The target is the sulfurtransferase complex subunit TusB from Ferrimonas.

Target sequence: MSSLASLPTLHTLSQICANPDALMQQLRYRNNGDPVLLLQDAVLMAQQPRFSDSLNQLQLYILNDDLVARGVTIAPNVNATIIDYSQFVQLTLNTQQQVAW

Starting antibody Fv, with heavy (HC) and light (LC) chains each numbered sequentially: VH: QVQLQQSGDDLVKPGASVKLSCKASGYTSKINLIDWIKQRPGQGLEWIGRILVSKGEIYYNEIFKGKATLTVDISSSTAYIQLSSLSSEDSAVYFCARLDLDYKALDYWGQGTSVTVSS VL: DIQMTQSPASLSASVGETVTITCRTSGDVGINFAWYQQKQGKSPQLLVYNADNLADGVPSRFSGSGSVTQYTLKISSLQPEDFGNYYCQHLYQGLLTFGGGTKVEIK

Predicted structure:
Amino acid sequence: MSSLASLPTLHTLSQICANPDALMQQLRYRNNGDPVLLLQDAVLMAQQPRFSDSLNQLQLYILNDDLVARGVTIAPNVNATIIDYSQFVQLTLNTQQQVAW
Amino acid sequence: QVQLQQSGDDLVKPGASVKLSCKASGYTSKINLIDWIKQRPGQGLEWIGRILVSKGEIYYNEIFKGKATLTVDISSSTAYIQLSSLSSEDSAVYFCARLDLDYKALDYWGQGTSVTVSS
Amino acid sequence: DIQMTQSPASLSASVGETVTITCRTSGDVGINFAWYQQKQGKSPQLLVYNADNLADGVPSRFSGSGSVTQYTLKISSLQPEDFGNYYCQHLYQGLLTFGGGTKVEIK
Repeated sequence: MSSLASLPTLHTLSQICANPDALMQQLRYRNNGDPVLLLQDAVLMAQQPRFSDSLNQLQLYILNDDLVARGVTIAPNVNATIIDYSQFVQLTLNTQQQVAW
Repeated sequence: QVQLQQSGDDLVKPGASVKLSCKASGYTSKINLIDWIKQRPGQGLEWIGRILVSKGEIYYNEIFKGKATLTVDISSSTAYIQLSSLSSEDSAVYFCARLDLDYKALDYWGQGTSVTVSS
Repeated sequence: DIQMTQSPASLSASVGETVTITCRTSGDVGINFAWYQQKQGKSPQLLVYNADNLADGVPSRFSGSGSVTQYTLKISSLQPEDFGNYYCQHLYQGLLTFGGGTKVEIK
């Protein structure tokens, strides 16, 4: 008899990482299928091509309000889901816990 | 300081509708989630639904769809619940409470509004 | 849906005793678990969030524990103001569910 599966963990980043290796080191404890959300200054990584390959390894979400506030245009090859505050609430409530790095 | 002020108690007839209010104040976050909870006399707590006050987004407990309608006046930060086709089973205290998104728990509660459906 | 059973439904205890209230779930709800105290004629008040964190102003004689499918509220050295009703709560995929409650009475 199967039970309901555990929900994934939401990983949030609010600061830019020094380089792509630092980004992946910060996220080393994530499980496959765990969403990653960029908030605040972390959204700046999405416009920088040096981060694109690392970001594309993630199930990536970016808060639109933080992009707009910083005038950020996401680099063309970054695969990310852009979300508003309502979608952020739903993402959070659909995870077992959130961890801020 | 977060405060939730609810409207006064109501005595209503079977088959009528009632609309209760919950005014939120002191909230400093862009995310303000208000949940509604029912408690029948001498019984436990039942979750009715949730509203994101800044956007008017609504989420229902399935068993209350058709009974409860949640709305909000964004400019006044006032959440509303309308209960339709009232029966004696709807006689209860109705609470509003803030859902803290980090705690995933109800950290501030209104004082409750008693609805009595007379037969 | 995830079922939840809170036990006992009632208990009697004397001031100074330690009591334990348990909630069991039919599936893994992780740490999205909370406990509330409700005194006669009042609104519920949050005691514990994230399974084992005390809310602000809650005395240290309250403690929460548990994970996965079993959660416990312990009240050490009961005080006169601790008598009342206690409810557990889980949140799963945005759905909020309360336990049936436990009435704690003076023996």

Every structure and binding outcome here comes from prediction, and nothing has been measured.

Trial 1 introduces HC I31T and HC K55E. Predicted binding is improved, and this design becomes the incumbent, the best so far and the basis for further mutations. In CDR-H1, threonine keeps isoleucine's contacts with target Y85, F88 and V89. In CDR-H2, glutamate replaces a salt bridge to target D84 with a like-charge approach. That would normally be unfavorable, so the contacts do not explain the gain.

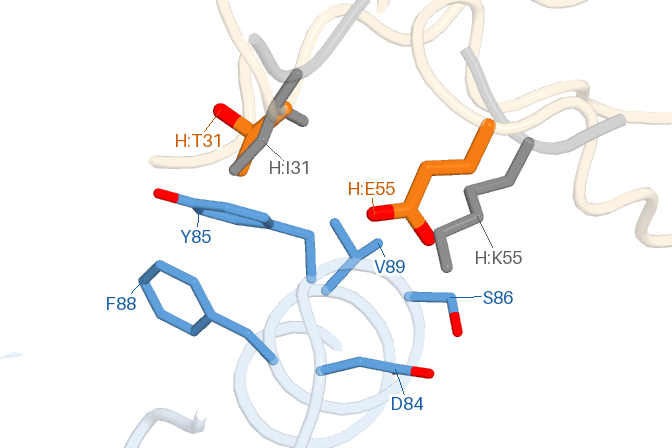
HC I31T and K55E beside target D84, Y85, S86, F88 and V89, with old side chains gray, new ones orange and target residues blue. Throughout, dashed lines are the polar contacts of just the one model drawn; the text counts only contacts that most of the models share.

Trial 2 combines HC Y59Q with LC Q93K. The pair is predicted to be advantageous and is carried forward. HC 59 remains peripheral, while the CDR-L3 lysine turns glancing contacts into packing against target L7 and N94, plausibly through its long aliphatic stem. HC E55 gains a hydrogen bond to target S86, although LC L91 and G94 loosen their hold on target L93. Neither mutation can be credited alone.

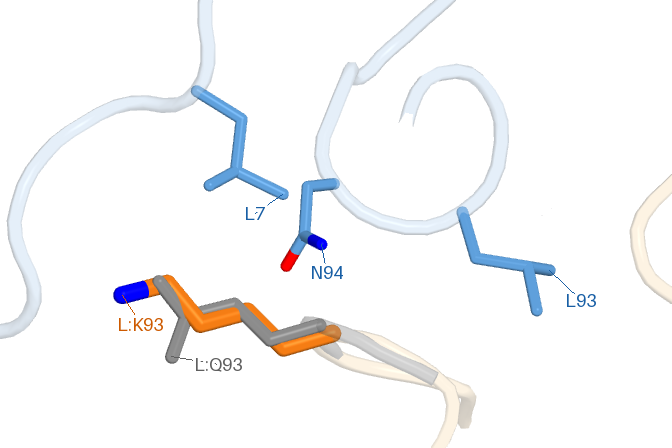
LC Q93K with target L7, L93 and N94.

Trial 3 tests HC E55Y, which is predicted to be tolerated, leaving the incumbent in place. Tyrosine lies against target Y85 and S86, removing the like charge near D84 but also glutamate's hydrogen bonds to S86. The benefit and the cost may cancel.

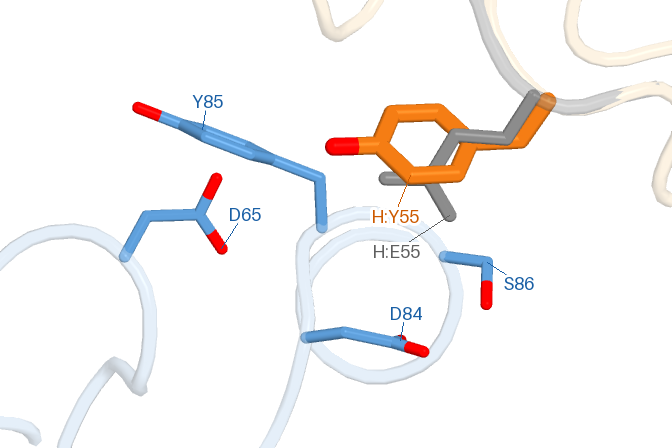
HC E55Y with target D65, D84, Y85 and S86.

Trial 4 makes HC L99F and HC L101V in CDR-H3. Predicted binding is greatly reduced. Phenylalanine makes closer contact with target L93, but where L101 rests across V89, T92 and L93 of the target helix, the shorter valine only grazes T92 and Q98. Lost hydrophobic coverage is a likely cost, though the bulkier F99 may contribute.

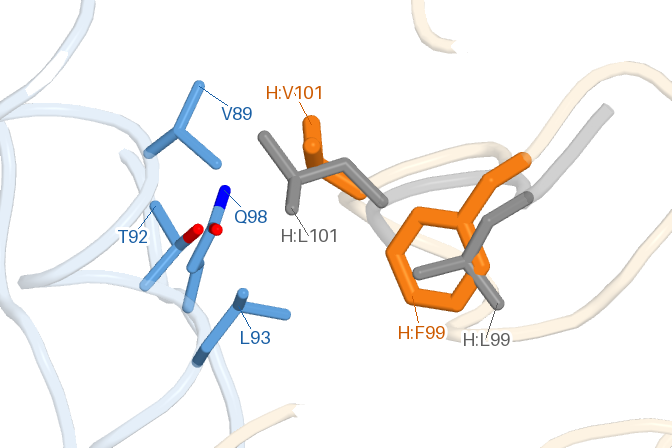
HC L99F and L101V with target V89, T92, L93 and Q98.

Trial 5 pairs HC L101Q with LC N32H, and the result is predicted to be severely damaging. Histidine preserves asparagine's hydrogen bond to the target Q96 backbone. Glutamine still reaches target V89 and hydrogen-bonds to T92, but loses L93, and neighboring HC D102 and K104 lose hydrogen bonds. A polar amide may be a poor substitute on this largely nonpolar surface.

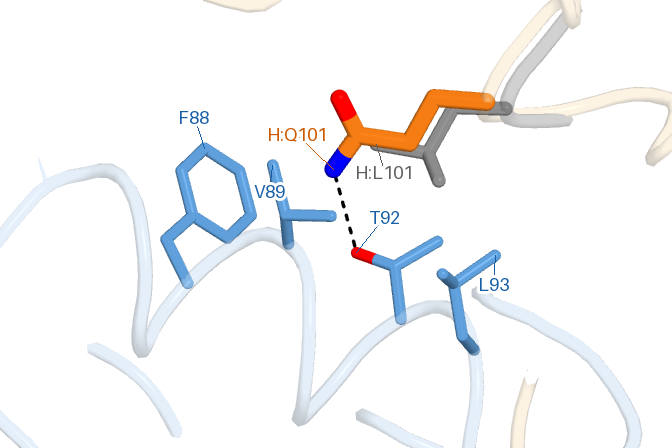
HC L101Q with target F88, V89, T92 and L93.

In trial 6, HC L33Y and HC L101G sharply reduce predicted binding. Both original leucines contact target V89; one gives way to a larger ring and the other to no side chain at all. The variant cannot be placed reliably on the target, so its contacts are unknown.

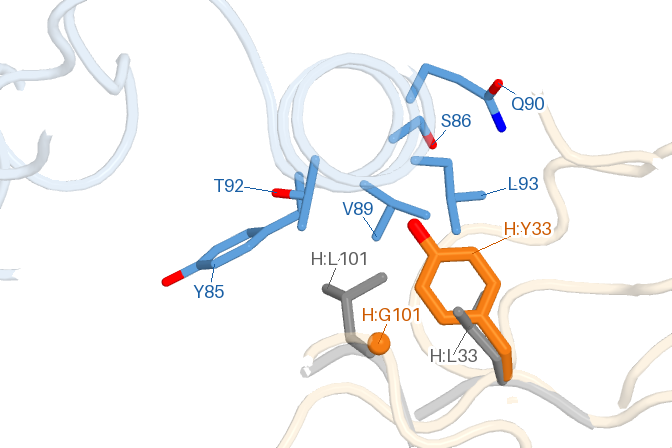
HC L33Y and L101G, laid onto the incumbent's pose, with target Y85, S86, V89, Q90, T92 and L93.

Trial 7 combines HC E55Y with HC L101I, and predicted binding is reduced. Tyrosine again lies against target Y85 and S86, while isoleucine keeps T92 but loses V89 and L93. Because E55Y alone is tolerated, L101I is the probable cause. Isoleucine matches leucine in size but branches closer to the backbone, which suggests that shape matters here as well as hydrophobicity.

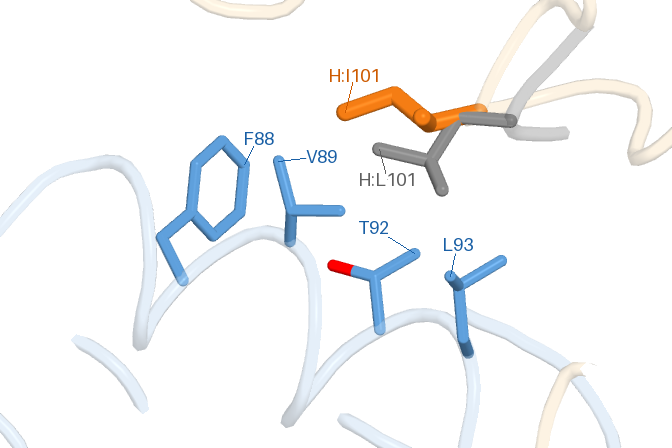
HC L101I with target F88, V89, T92 and L93.

Trial 8 introduces HC L99I and HC K104I, a combination predicted to be very damaging. HC 99 still only brushes target L93. K104 hydrogen-bonds to the backbone of target T92, T95 and Q96, where the helix ends, and isoleucine's side chain cannot do this. The pose shifts and HC L101 loses target V89, consistent with the removal of a polar anchor.

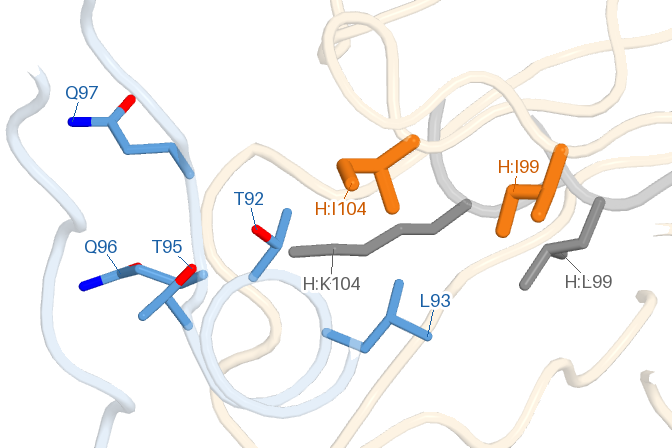
HC L99I and K104I with target T92, L93, T95, Q96 and Q97.

Trial 9 makes LC L96I in CDR-L3. It is predicted to be advantageous and gives the new incumbent. Neither side chain contacts the target consistently, and LC K93 loses its contact with target N94. The interface offers no explanation, though an effect on loop conformation is possible.

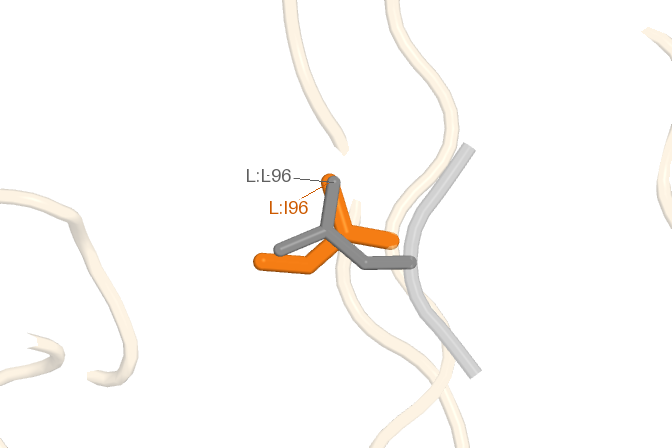
LC L96I, with no target residue close enough to draw.

With HC T31G and HC L99P in trial 10, predicted binding falls steeply. Glycine gives up threonine's packing against target Y85, F88 and V89, retaining only a slight touch on Y85, and proline has no stable target contact. HC K30 and E55 also lose interactions with the helix. Both the missing side chain and proline's backbone constraint could be responsible.

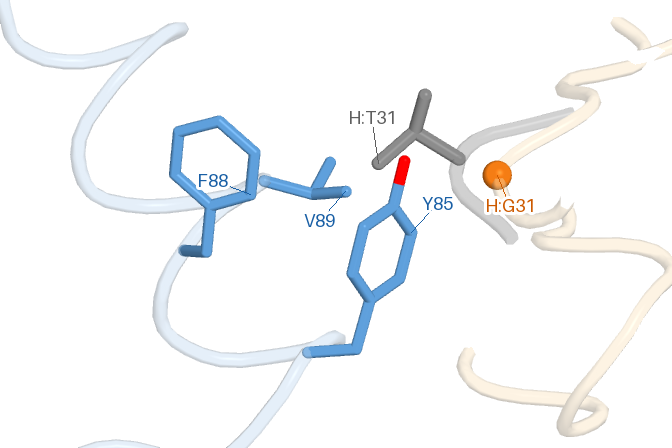
HC T31G with target Y85, F88 and V89.

Trial 11 changes CDR-L3 with LC Y92F and LC G94L, which together are predicted to be strongly damaging. Phenylalanine keeps target L4 and L7 but lacks the hydroxyl for a hydrogen bond to the A5 backbone. Leucine and several other binder residues gain packing against target L93, while LC K93 loses target L7. The added packing evidently fails to offset the lost interactions or the loss of glycine's flexibility.

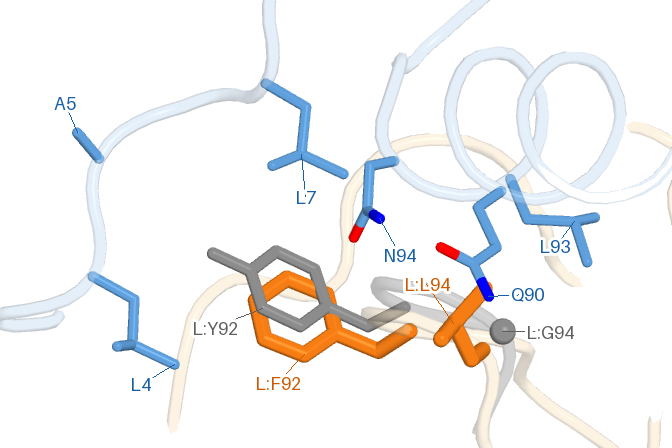
LC Y92F and G94L with target L4, A5, L7, Q90, L93 and N94.

Trial 12 tests HC L33P alone, and predicted binding is reduced. Proline scarcely reaches target V89, and HC T31 loses that contact too. Leucine probably both covers this valine and allows a suitable CDR-H1 conformation.

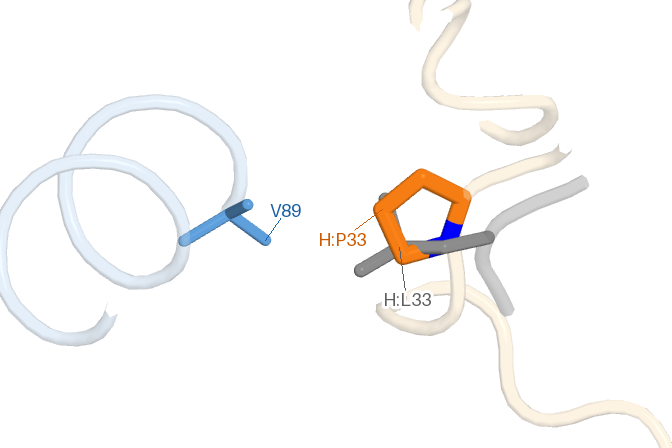
HC L33P with target V89.

Trial 13 brings together HC N32F and LC G30D. Predicted binding is improved, and both join the incumbent. HC 32 has no lasting target contact before or after, and LC 30 stays at the edge of target Q96. The effect appears indirect: LC D28 gains a hydrogen bond to the target L4 backbone, LC V29 settles against target S6, and HC D102 against target Q98.

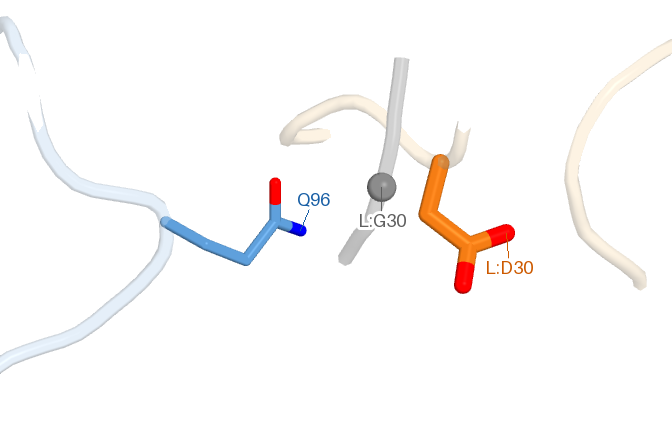
LC G30D with target Q96.

Trial 14 makes LC D28I and LC V29N, a pair predicted to be damaging. In the incumbent, D28 contacts target S3 and hydrogen-bonds to the L4 backbone, while V29 lies along L4, A5 and S6. Both replacements make only light contact, suggesting that exchanging the polar and nonpolar roles loosens CDR-L1's grip on the target's N-terminal loop.

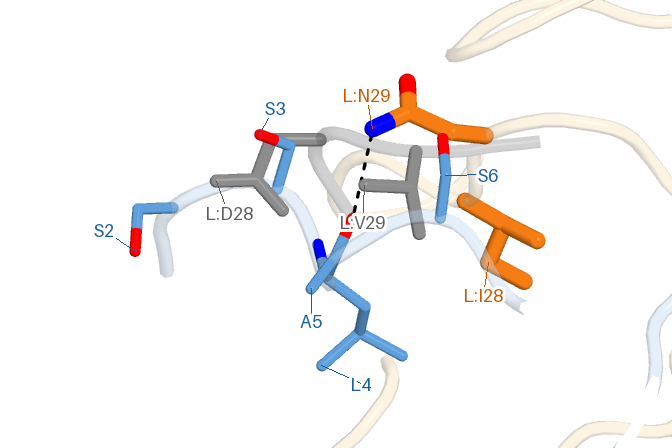
LC D28I and V29N with target S2, S3, L4, A5 and S6.

In trial 15, HC T31M leaves predicted binding essentially unchanged and is not retained. Methionine meets the same target Y85, F88 and V89 as threonine and isoleucine, so this site seems to accept varied side chains.

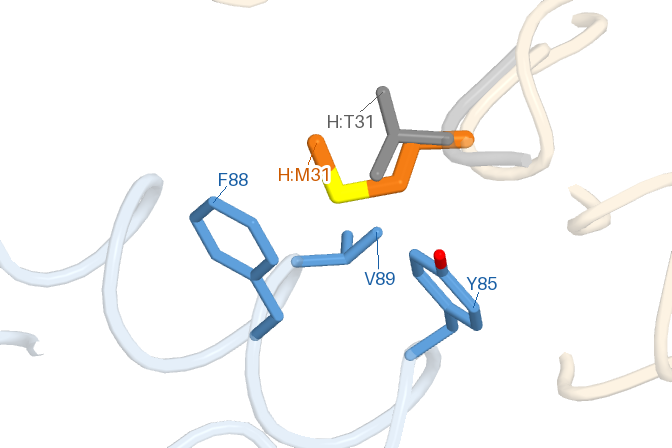
HC T31M with target Y85, F88 and V89.

Trial 16 tries HC D102G, which is predicted to be tolerated but does not displace the incumbent. Aspartate's hydrogen bond and packing with target Q98 disappear. They may be worth little, since polar groups can bond to water instead.

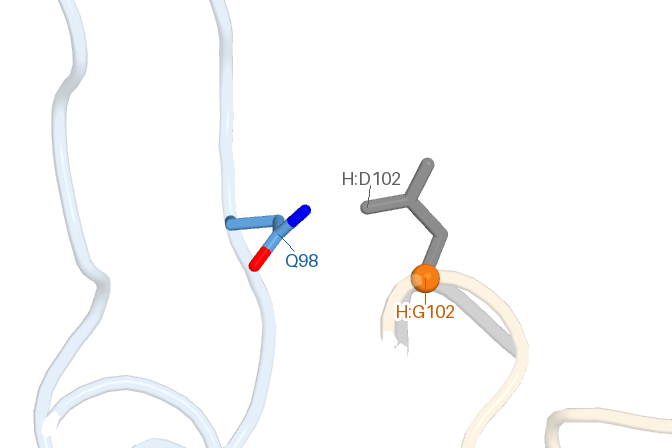
HC D102G with target Q98.

Trial 17 pairs HC L52Y with LC Y92F, and predicted binding is much reduced. The new tyrosine keeps target Y85 and S86 but loses V89, and HC T31 and E55 lose contacts nearby. Phenylalanine retains target L7 but neither L4 nor the hydrogen bond to A5. Y92F appears in both this trial and trial 11, but never alone, so its share is uncertain.

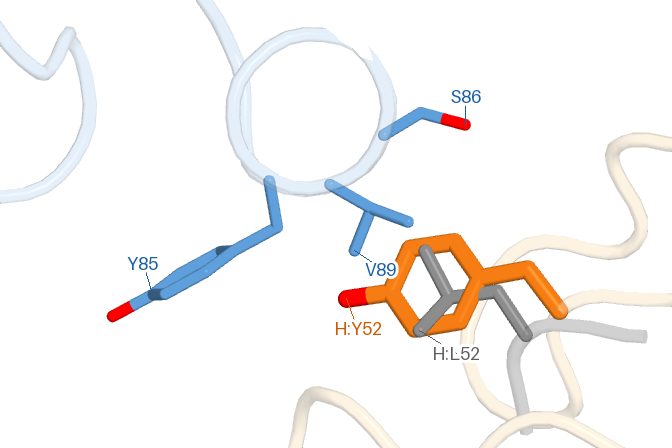
HC L52Y with target Y85, S86 and V89.

The best design is the incumbent from trial 13, carrying HC I31T, N32F, K55E and Y59Q and LC G30D, Q93K and L96I. Its interface is confidently modelled, and its predicted binding is greatly improved over the start.

Final sequence: VH: QVQLQQSGDDLVKPGASVKLSCKASGYTSKTFLIDWIKQRPGQGLEWIGRILVSEGEIQYNEIFKGKATLTVDISSSTAYIQLSSLSSEDSAVYFCARLDLDYKALDYWGQGTSVTVSS VL: DIQMTQSPASLSASVGETVTITCRTSGDVDINFAWYQQKQGKSPQLLVYNADNLADGVPSRFSGSGSVTQYTLKISSLQPEDFGNYYCQHLYKGLITFGGGTKVEIK

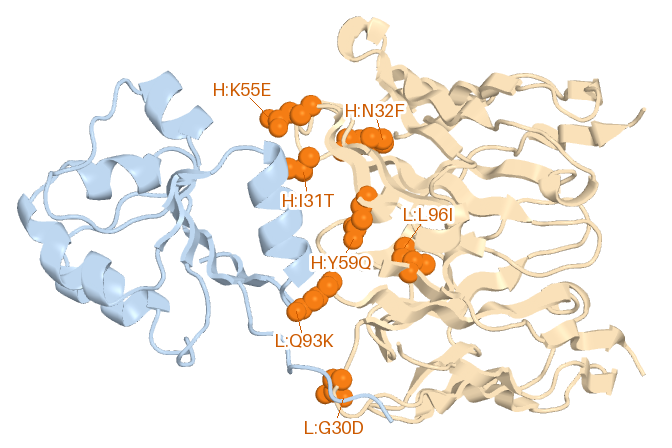
The final complex, with the target pale blue, the binder pale orange and side chains that differ from the start as orange spheres.

Against TusB, the predictions favor hydrophobic coverage of the helix face formed by target Y85, F88, V89, T92 and L93. Leucines at HC 33, 52 and 101 supply it, with threonine or methionine at HC 31. They also favor polar groups that meet the target backbone: HC K104 at the helix end and LC N32 at target Q96. The target's N-terminal loop is best served by LC D28, V29 and Y92, with LC K93 against target L7.

There is latitude at HC 55 and 102, and mutations with no direct contact, such as LC L96I, can still improve predicted binding. The predictions disfavor proline at HC 33 and, although the evidence comes from paired mutations, shortening, rebranching or adding polarity to HC L101, removing the HC 31 side chain, or losing the hydrogen-bonding groups of HC K104 and LC Y92.